Antibody variants against a MarR family regulator

The target is a MarR family winged helix-turn-helix transcriptional regulator from Chitinophagaceae: MIPSKEFEHIRNTLDAITSLRSAMRQFISKKIKEGNYDITYEMMQLLLVLWRGHEVNQQEIANLLIKNKASITPLIDNLSKRKLVVRTEDPSDRRNKIIALTKAGREYMEAFSPVLDDFFHRIETGVTMAELEMVSEVLMKMRRNLVS

The starting antibody Fv, numbered sequentially along each chain, is: VH: EVQLVESGGGLVQPGGSLRLSCAASGFTFSNYAMNWVRQAPGKGLEWVGEIRTMFFDYTTHYAESVKGRFTISRDDSKNSLYLQMNSLKTEDTAVYYCARLPEYGWLRGDPTYKESPWGQGTTVTVSS VL: DIVMTQTPLSLSVTPGQPASISCKSSQSFHPLIDGPFLNWVLQKPGQSPQRLIYEASKRSSGVPDRFSGSGSGTDFTLKISRVEAEDVGVYYCMQLRRRKTFGQGTKLEIK

This is the structural model for those sequences.
């Protein structure tokens, strides 16, 4: 069945989003291997969530990574064994553990930061601030249409 | 110039409701978690709660003293933060500030370390 | 919740003299975390609060170097090497863990 031309532009946009996500994953995975960071891509994704300066509970991590809570536990266990993250109790909700980077975890991410710098310089090449602002606004609007 | 302007304060009876607004300008509002902080007359500062960004699915956290009665929301398209206050008590009488409190950022040079703007406040009085 | 306890609650200082404010938290950070989520905030008379110190010891932009912060674990200190008239106000320590809390405040006055 040939797709309707009525939706040609939105389908092209969604395909571009998917392609961009795949390229980002491939870039980071390659850098992890080349730099011998001794973790999986999924473990790095979790570290990047925590690097954004937040303590997050396991359910929030699961939601952010689009995984169930049971899939997150082995990642947290592995990173905790490496002393890159810790579990602490949430004083307001004892059912949920708060996950945070250790000093070693922050140092690990500081060592990874040249990779992030390279990634951001490459991905923004030929992209203006005005284009980034417009894309962000449009993407937020599309999200609102689906969750409201 | 970074600005935060609160509005919606006033006089309300115990058990009543009130909705505060905070208009943000001069920064990309959608990139930052936002907070409400209050100060009762002659008293110190008390954190009320926060709302995180879209990346964290707009999750909220509250001080125990207001949990279940207050709801924080935001509209990134309008650069606006809101506080819905229900079941108000005389103890809720305070000046209410909206604030961008510092959080550790994942990018080097993230301005959340350098600036922590606060609004000028809006007064809520809960009295019979 | 983490309780932040400030001492003294009031401080009267002759201009040019030093001042020191202590802040103690009811819990230390997890031993492996290391980085304190501690800020110092000043509220001058009739004004909104403004941040002075972040990460326990780093001065915010525009803050004079006579202000310094130190400490780790549960014990933190804000020092003013030479108090000036413009330094009057209420000083708060603030912890930025998940449920943020302030100290009671220390009112600084000029003699």
């Amino acid at each position: 069945m040939i797709p309707s031309k009525e939706f040609e532009h939105i389908r092209n946009t969604l395909d571009a989003i998917t392609s961009l996500r795949s390229a980002m994953r491939q870039f980071i995975s390659k850098k992890i291997k080349e730099g011998n960071y001794d973790i999986t891509y999924e473990m790095m994704q979790l570290l990047l969530v925590l690097w954004r300066g937040h303590e997050v509970n396991q359910q929030e991590i699961a939601n952010l990574l689009i995984k169930n809570k049971a899939s997150i536990t082995p990642l947290i266990d592995n990173l905790s064994k490496r002393k890159l993250v810790v579990r602490t109790e949430d004083p307001s909700d004892r059912r949920n553990k708060i996950i945070a980077l250790t000093k070693a975890g922050r140092e690990y991410m500081e060592a990874f930061s040249p990779v992030l710098d390279d990634f951001f310089h490459r991905i923004e090449t030929g992209v203006t601030m005005a284009e980034l602002e417009m894309v962000s606004e449009v993407l937020m609007k599309m999200r609102r249409n689906l969750v409201s | 110039e970074v600005q935060l302007v609160e509005s919606g304060g006033g006089l309300v009876q115990p058990g009543g409701s009130l909705r505060l607004s905070c208009a943000a300008s001069g920064f990309t509002f959608s990139n930052y978690a936002m907070n409400w902080v209050r100060q009762a007359p002659g008293k110190g500062l008390e954190w009320v709660g926060e709302i995180r960004t879209m990346f964290f699915d707009y999750t909220t956290h509250y001080a125990e003293s207001v949990k279940g009665r207050f709801t924080i929301s935001r509209d990134d398209s309008k650069n606006s933060l809101y506080l819905q206050m229900n079941s108000l008590k005389t103890e809720d009488t305070a000046v209410y500030y909206c604030a961008r409190l510092p959080e550790y950022g994942w990018l080097r040079g993230d301005p959340t370390y350098k600036e922590s703007p606060w609004g000028q406040g809006t007064t809520v009085t809960v009295s019979s | 919740d983490i309780v932040m306890t400030q001492t003294p609650l009031s401080l009267s200082v002759t201009p040019g003299q030093p001042a020191s404010i202590s802040c103690k938290s009811s819990q230390s950070f997890h031993p492996l975390i290391d980085g304190p989520f501690l800020n110092w905030v000043l509220q001058k008379p009739g004004q909104s609060p403004q941040r002075l110190i972040y990460e326990a010891s780093k001065r915010s932009s525009g803050v004079p170097d006579r202000f310094s912060g130190s400490g780790s674990g549960t014990d933190f200190t804000l020092k003013i090497s030479r108090v000036e008239a413009e330094d009057v106000g209420v000083y708060y320590c603030m912890q930025l863990r998940r449920r943020k809390t302030f100290g009671q405040g220390t009112k600084l006055e000029i003699k």

All structures and changes in binding described here are computed predictions, not measurements.

The first mutant has tryptophan in place of heavy-chain Tyr58 and asparagine in place of light-chain Arg98. The tyrosine rests against target Arg143, while the arginine pairs with target Glu60, touches Ile98 and hydrogen-bonds through its backbone to Glu55. The modelled interaction gets much weaker. No reliable pose emerges, so the new contacts are unknown. Losing the charge pair is a plausible cause, but either replacement could be responsible.

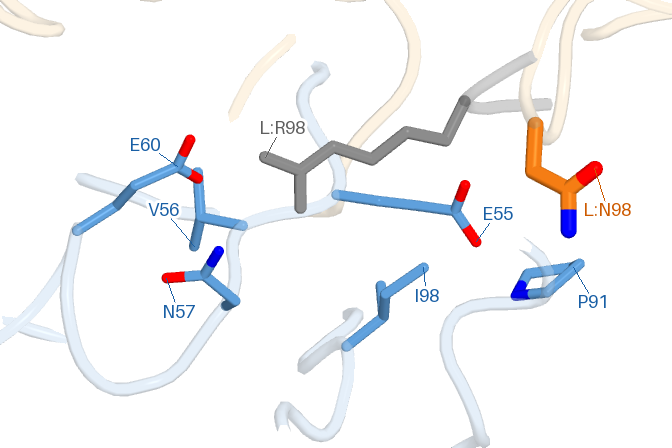
Asparagine (orange) in place of light-chain Arg98 (gray), overlaid on the starting pose near target Glu55, Glu60 and Ile98 (blue). Each close-up shows one of several predicted models, with close polar atoms joined by dashes; some don't hold up in repeat predictions, and the text doesn't count them.

Tryptophan in place of light-chain Ile33 enlarges a side chain that touches target Val86. This makes the modelled interaction far weaker, and the antibody cannot be placed with confidence. The bulky indole may not fit where isoleucine does.

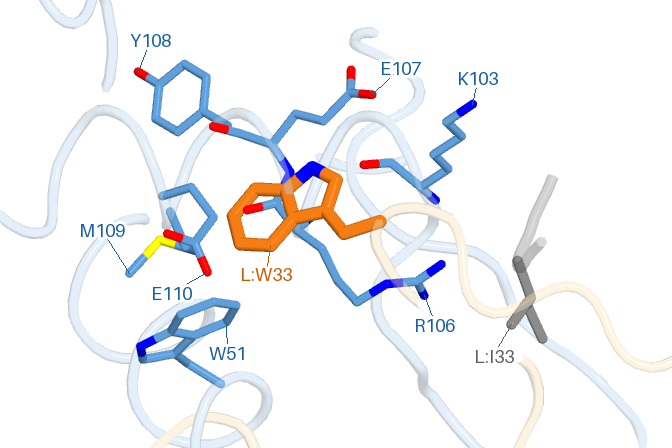
Tryptophan in place of light-chain Ile33, overlaid on the starting pose near target Lys103 and Arg106.

The next mutant has asparagine in place of heavy-chain Phe55, which lies against target Val49, Arg52 and Leu64, and tryptophan in place of heavy-chain Tyr104, which meets target Trp51. Again the modelled interaction is much weaker, with no dependable pose. A small polar amide probably covers the valine and leucine poorly, though the added bulk at 104 may also matter.

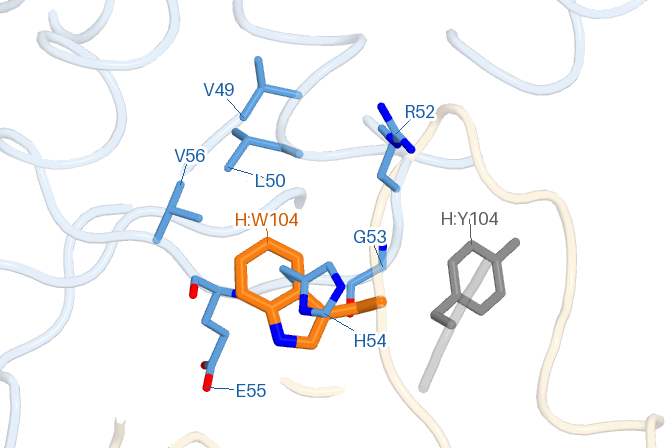
Tryptophan in place of heavy-chain Tyr104, overlaid on the starting pose near target Arg52 and His54.

Tyrosine in place of light-chain Pro36 alters a CDR-L1 position that has no lasting contact with the target. The modelled interaction gets stronger, and this mutant succeeds the starting design as the baseline. The tyrosine lies against target Arg106, and light-chain Arg97 gains a hydrogen bond to target Thr88. The larger side chain appears to reach surface that proline leaves unused.

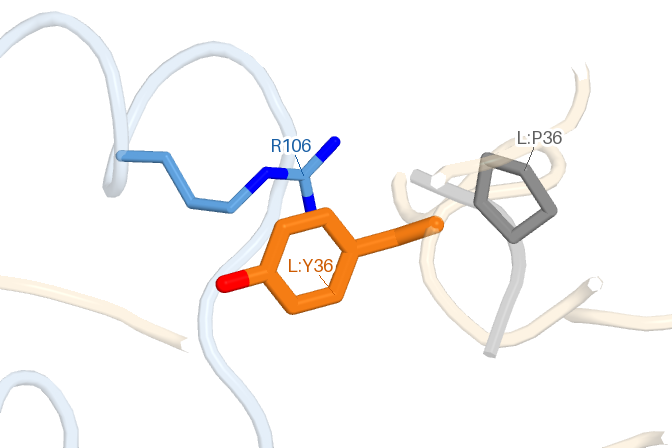
Tyrosine in place of light-chain Pro36, beside target Arg106.

Tyrosine in place of heavy-chain Trp106 is then paired with methionine in place of light-chain Tyr36. The tryptophan touches target Trp51, Arg52 and Phe120, and the outgoing tyrosine touches target Arg106. The result is a stronger modelled interaction, and both replacements enter the baseline. Heavy-chain Tyr106 keeps those partners and adds target Leu116, while the methionine spans target Thr102, Lys103 and Arg106. Light-chain Glu55 gains a salt bridge to target Arg106, although light-chain His30 leaves target Thr88. Flexible methionine may follow this surface better than a ring, but this mutant alone cannot assign the credit.

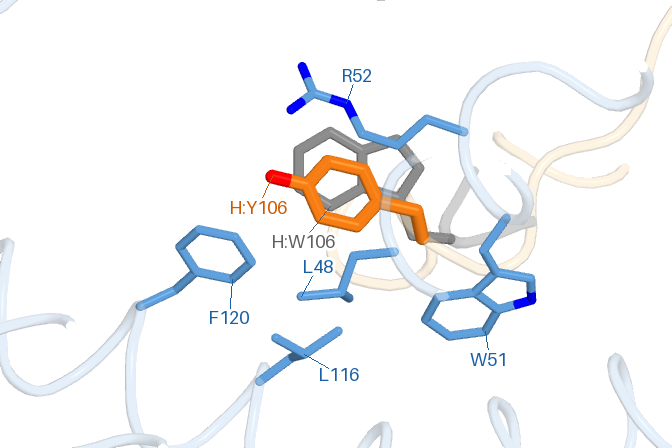
Tyrosine in place of heavy-chain Trp106, among target Trp51, Arg52, Leu116 and Phe120.

Another mutant has tryptophan in place of heavy-chain Phe55, over target Val49, Arg52 and Leu64, and glutamate in place of light-chain Phe37, against target His54 and Glu55. The modelled interaction weakens. The tryptophan misses Leu64, the glutamate trades the ring's contacts for a salt bridge to target Arg106, and heavy-chain Arg52 loses its bridge to target Glu60. The new charge pair apparently does not repay these losses.

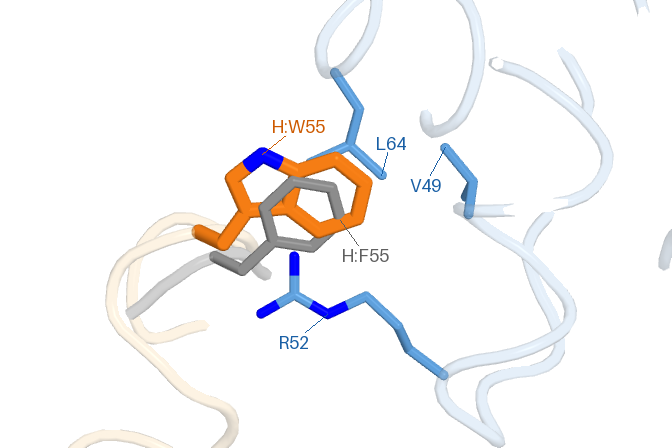
Tryptophan in place of heavy-chain Phe55, with target Val49, Arg52 and Leu64.

In CDR-H3, serine in place of heavy-chain Tyr104 accompanies tryptophan in place of heavy-chain Tyr106. The first tyrosine touches target Trp51 and His54, the second Trp51, Arg52, Leu116 and Phe120. The modelled interaction stays about the same, and the baseline stands. Serine only grazes the target, while tryptophan drops Leu116 but forms a backbone hydrogen bond with Trp51. The ring at 104 seems dispensable in this setting.

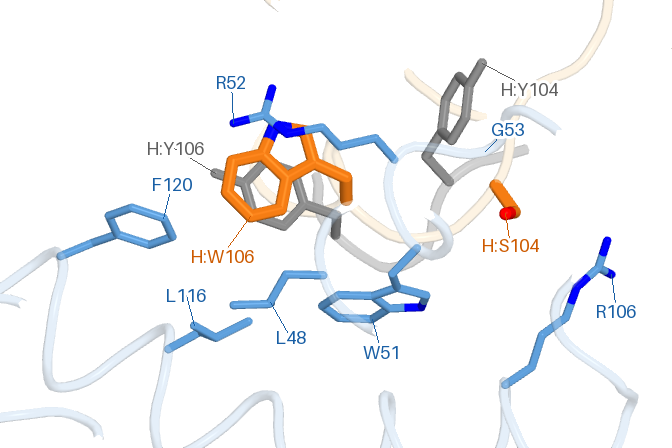
Serine and tryptophan in place of heavy-chain Tyr104 and Tyr106, near target Trp51, Arg52 and Phe120.

Leucine in place of heavy-chain Tyr106, the ring beside target Trp51 and Phe120, comes with lysine in place of light-chain Arg97, which pairs with target Glu55 and hydrogen-bonds to Thr88. A weaker modelled interaction follows. Leucine merely brushes target Trp51 and Arg52, and lysine keeps the salt bridge but not the hydrogen bond. Preserving hydrophobicity and charge may be insufficient without the reach of the ring or the guanidinium group.

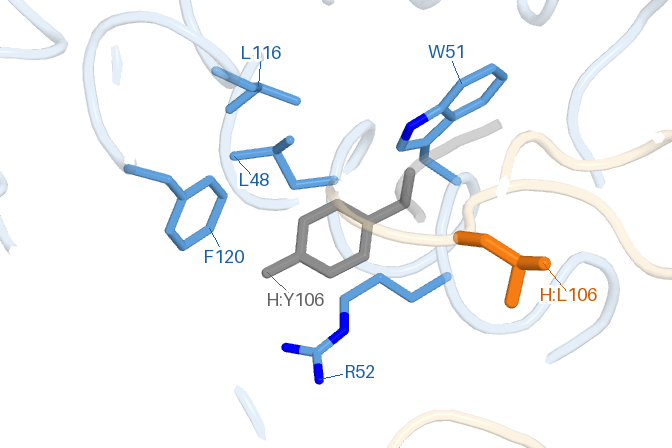
Leucine in place of heavy-chain Tyr106, with target Trp51, Arg52 and Phe120.

Serine and tryptophan in place of heavy-chain Tyr104 and Tyr106, both neighbours of target Trp51, now join glutamate in place of light-chain Asp34, which hardly reaches target Lys103. There is little change in the modelled interaction, and none of the three is kept. Serine hydrogen-bonds to the Trp51 backbone, and tryptophan adds target Leu48 to its predecessor's partners. Glutamate remains marginal. The extra contacts bring no evident benefit.

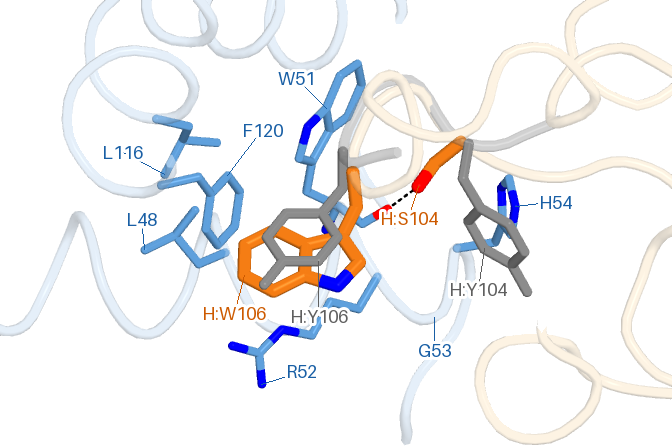
Serine and tryptophan in place of heavy-chain Tyr104 and Tyr106, near target Leu48, Trp51 and His54.

Tryptophan in place of heavy-chain Tyr106 is next tried alone, where tyrosine meets target Trp51, Arg52, Leu116 and Phe120. The modelled interaction is essentially unchanged, so tyrosine stays. Tryptophan exchanges the Leu116 contact for a backbone hydrogen bond with Trp51, and heavy-chain Arg108 gains a salt bridge to target Asp117. Since either ring serves, the earlier gain from the paired replacements probably belongs to light-chain Met36.

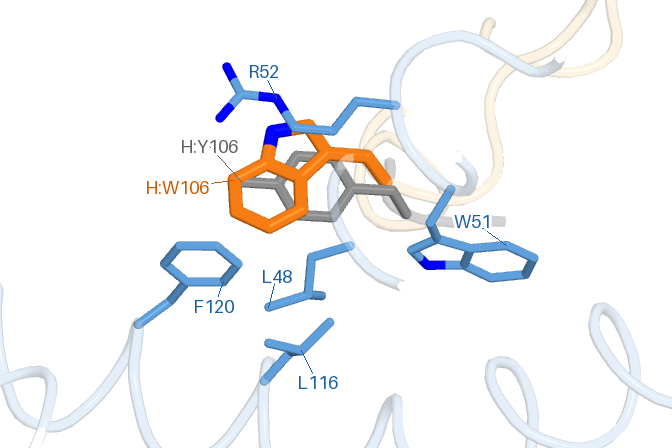
Tryptophan in place of heavy-chain Tyr106, among target Trp51, Arg52, Leu116 and Phe120.

Glutamine in place of heavy-chain Tyr106 changes the same site, alongside tryptophan in place of light-chain Asp34, at the edge of target Lys103. Here the modelled interaction gets weaker. Glutamine makes a backbone hydrogen bond with target Trp51 but loses the ring's packing, and the tryptophan finds no stable partner. Light-chain Arg98 also loses hydrogen bonds to target Glu55, though it gains a bridge to Asp90. The missing ring at 106 is a likely contributor.

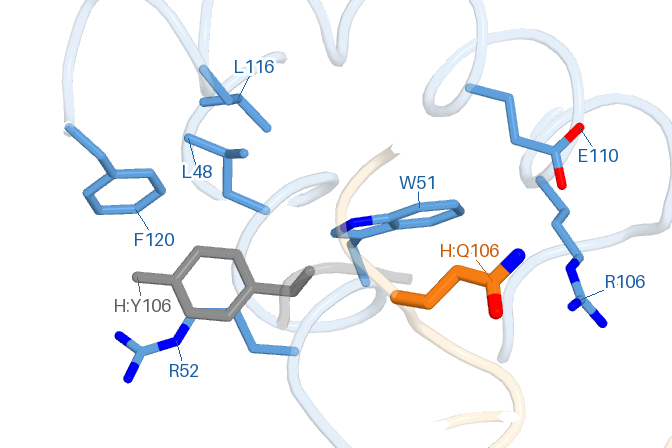
Glutamine in place of heavy-chain Tyr106, with target Trp51, Arg52 and Phe120.

A triple mutant has aspartate in place of heavy-chain Phe55, tryptophan in place of heavy-chain Tyr106 and tyrosine in place of light-chain Phe37. On the target, the old residues cover the Val49 and Leu64 patch, the Trp51 and Phe120 site, and His54 and Glu55, respectively. The modelled interaction becomes far weaker. Aspartate pairs with target Arg52 but abandons the nonpolar patch, tryptophan loses Arg52, and the new tyrosine scarcely meets Glu55. As the tryptophan is tolerated alone, suspicion falls on the other two.

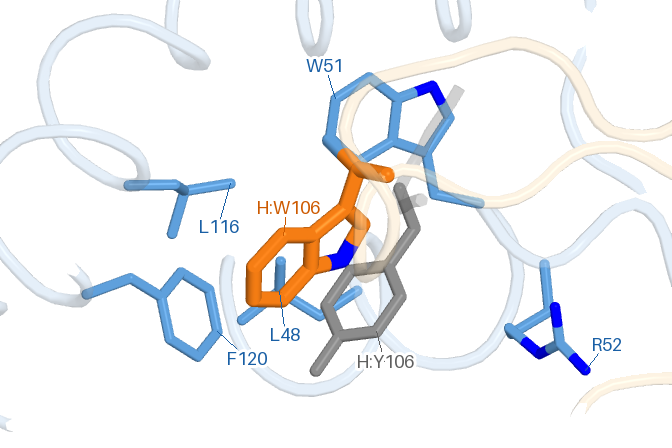
Tryptophan in place of heavy-chain Tyr106, near target Trp51, Leu116 and Phe120.

Tryptophan in place of heavy-chain Phe55 and aspartate in place of heavy-chain Tyr106 alter the rings against target Val49 and Phe120, respectively. With them comes asparagine in place of light-chain Arg97, the partner of target Glu55 and Thr88. Together they weaken the modelled interaction. Tryptophan misses Val49, aspartate touches only target Trp51, and asparagine cannot supply the salt bridge. Any of these losses could contribute.

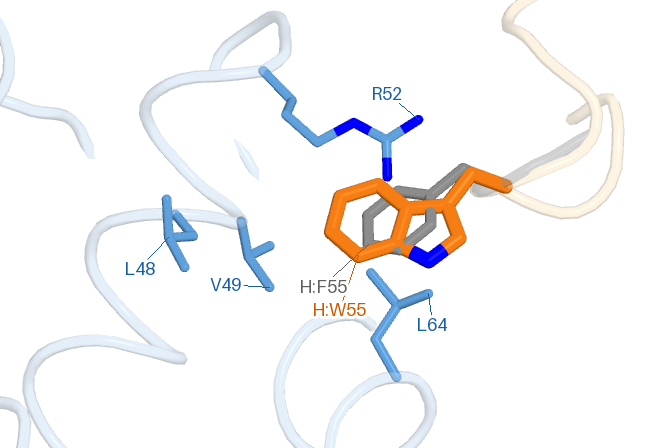
Tryptophan in place of heavy-chain Phe55, with target Leu48, Val49, Arg52 and Leu64.

Proline in place of heavy-chain Phe55 is a lone replacement of the CDR-H2 ring that covers target Val49, Arg52 and Leu64. The modelled interaction gets much weaker. Only the Arg52 contact survives at this position, and heavy-chain Tyr106 slips from target Leu116. Lost nonpolar contact is the likely reason, although proline could also distort the loop.

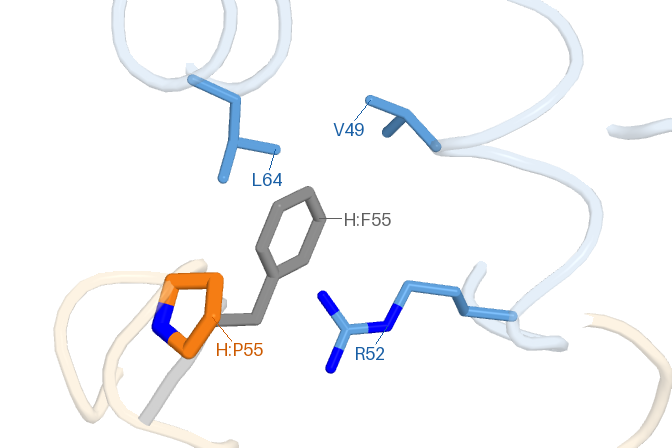
Proline in place of heavy-chain Phe55, with target Val49, Arg52 and Leu64.

Serine in place of heavy-chain Phe55 puts a small hydroxyl-bearing side chain where the ring meets those same target residues. It too leaves the modelled interaction far weaker. Serine only skims target Arg52 and Leu64, and heavy-chain Arg52 loses its bridge to target Glu60. Because serine lacks proline's backbone constraint, the two results together point to the missing phenyl ring.

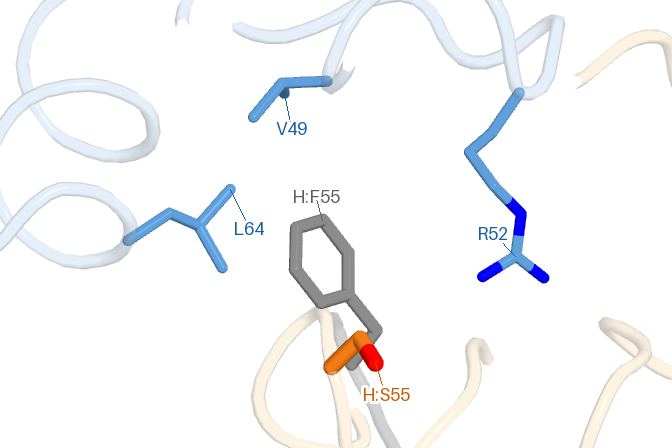
Serine in place of heavy-chain Phe55, with target Val49, Arg52 and Leu64.

Tryptophan in place of heavy-chain Arg52 is combined with serine in place of heavy-chain Tyr104 and glutamate in place of light-chain Asp34. The arginine bonds to target Glu60 and the Glu55 backbone, the tyrosine touches target Trp51 and His54, and the aspartate grazes target Lys103. The modelled interaction strengthens, and all three join the baseline. Tryptophan lies against target His54 and Val56, serine hydrogen-bonds to the backbone of target Trp51 and Arg52, and glutamate has no persistent contact. The serine and glutamate give no gain in an earlier mutant, which suggests that the new tryptophan's packing matters. That mutant has tryptophan at heavy-chain 106, however, so the effect is not isolated.

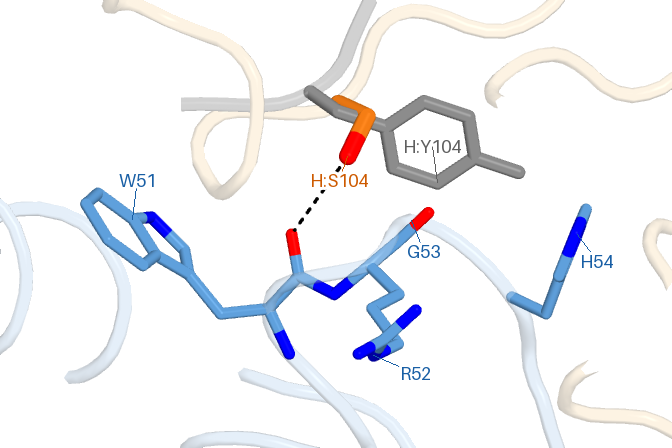
Serine in place of heavy-chain Tyr104, beside target Trp51, Arg52, Gly53 and His54.

Phenylalanine in place of heavy-chain Tyr113 removes a hydroxyl from a residue with no regular target partner. The modelled interaction holds roughly level, and the baseline is retained. Phenylalanine likewise stays clear of the target, which probably explains the tolerance, though light-chain Arg97 loses a hydrogen bond to the backbone of target Glu89.

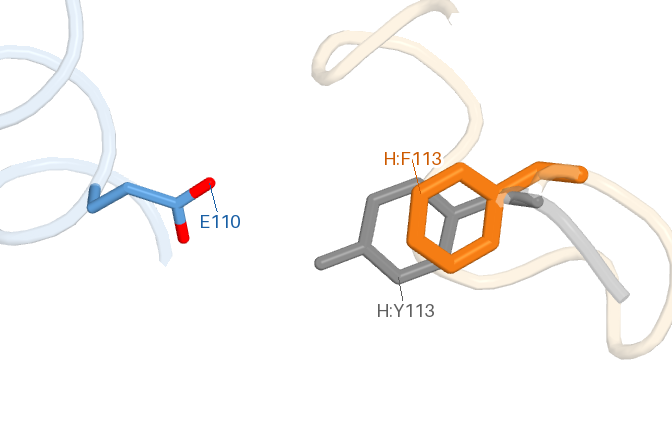
Phenylalanine in place of heavy-chain Tyr113, with target Glu110.

The best design overall carries heavy-chain Trp52, Ser104 and Tyr106 with light-chain Met36 and Glu34. Its modelled interaction is much stronger than that of the starting design, and its interface is predicted with confidence. Its sequence is: VH: EVQLVESGGGLVQPGGSLRLSCAASGFTFSNYAMNWVRQAPGKGLEWVGEIWTMFFDYTTHYAESVKGRFTISRDDSKNSLYLQMNSLKTEDTAVYYCARLPESGYLRGDPTYKESPWGQGTTVTVSS VL: DIVMTQTPLSLSVTPGQPASISCKSSQSFHPLIEGMFLNWVLQKPGQSPQRLIYEASKRSSGVPDRFSGSGSGTDFTLKISRVEAEDVGVYYCMQLRRRKTFGQGTKLEIK

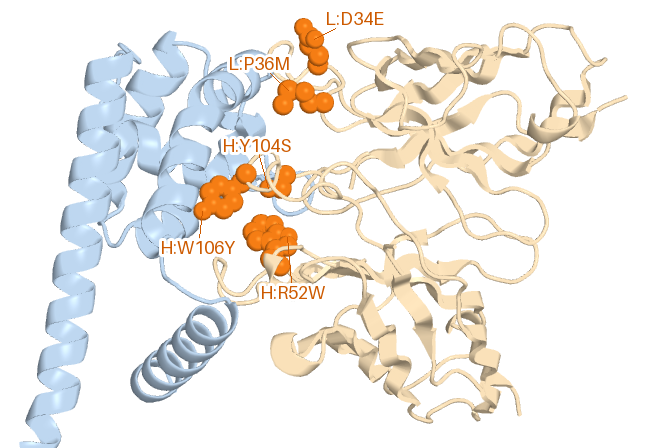
The final complex, with the target pale blue, the antibody pale orange and the side chains that differ from the start as orange spheres.

Against this target, the predictions favor aromatic contact from the heavy chain. The clearest preference is for phenylalanine at heavy-chain 55, over target Val49, Arg52 and Leu64. Heavy-chain 106 accepts tyrosine or tryptophan against target Trp51 and Phe120. Tryptophan at heavy-chain 52, on target His54 and Val56, is favored in combination with a small hydrogen-bonding serine at heavy-chain 104.

From the light chain, the predictions favor flexible methionine at 36, along target Thr102, Lys103 and Arg106. They also support keeping arginines at light-chain 97 and 98, opposite target Glu55, Glu60 and Asp90, although neither is tested alone.

The clearest things to avoid are serine or proline at heavy-chain 55 and tryptophan at light-chain 33. Other departures from heavy-chain Phe55, nonaromatic residues at heavy-chain 106, and replacements of heavy-chain Tyr58 or light-chain Phe37 also accompany weaker predicted binding, but only in mutants that carry other changes too.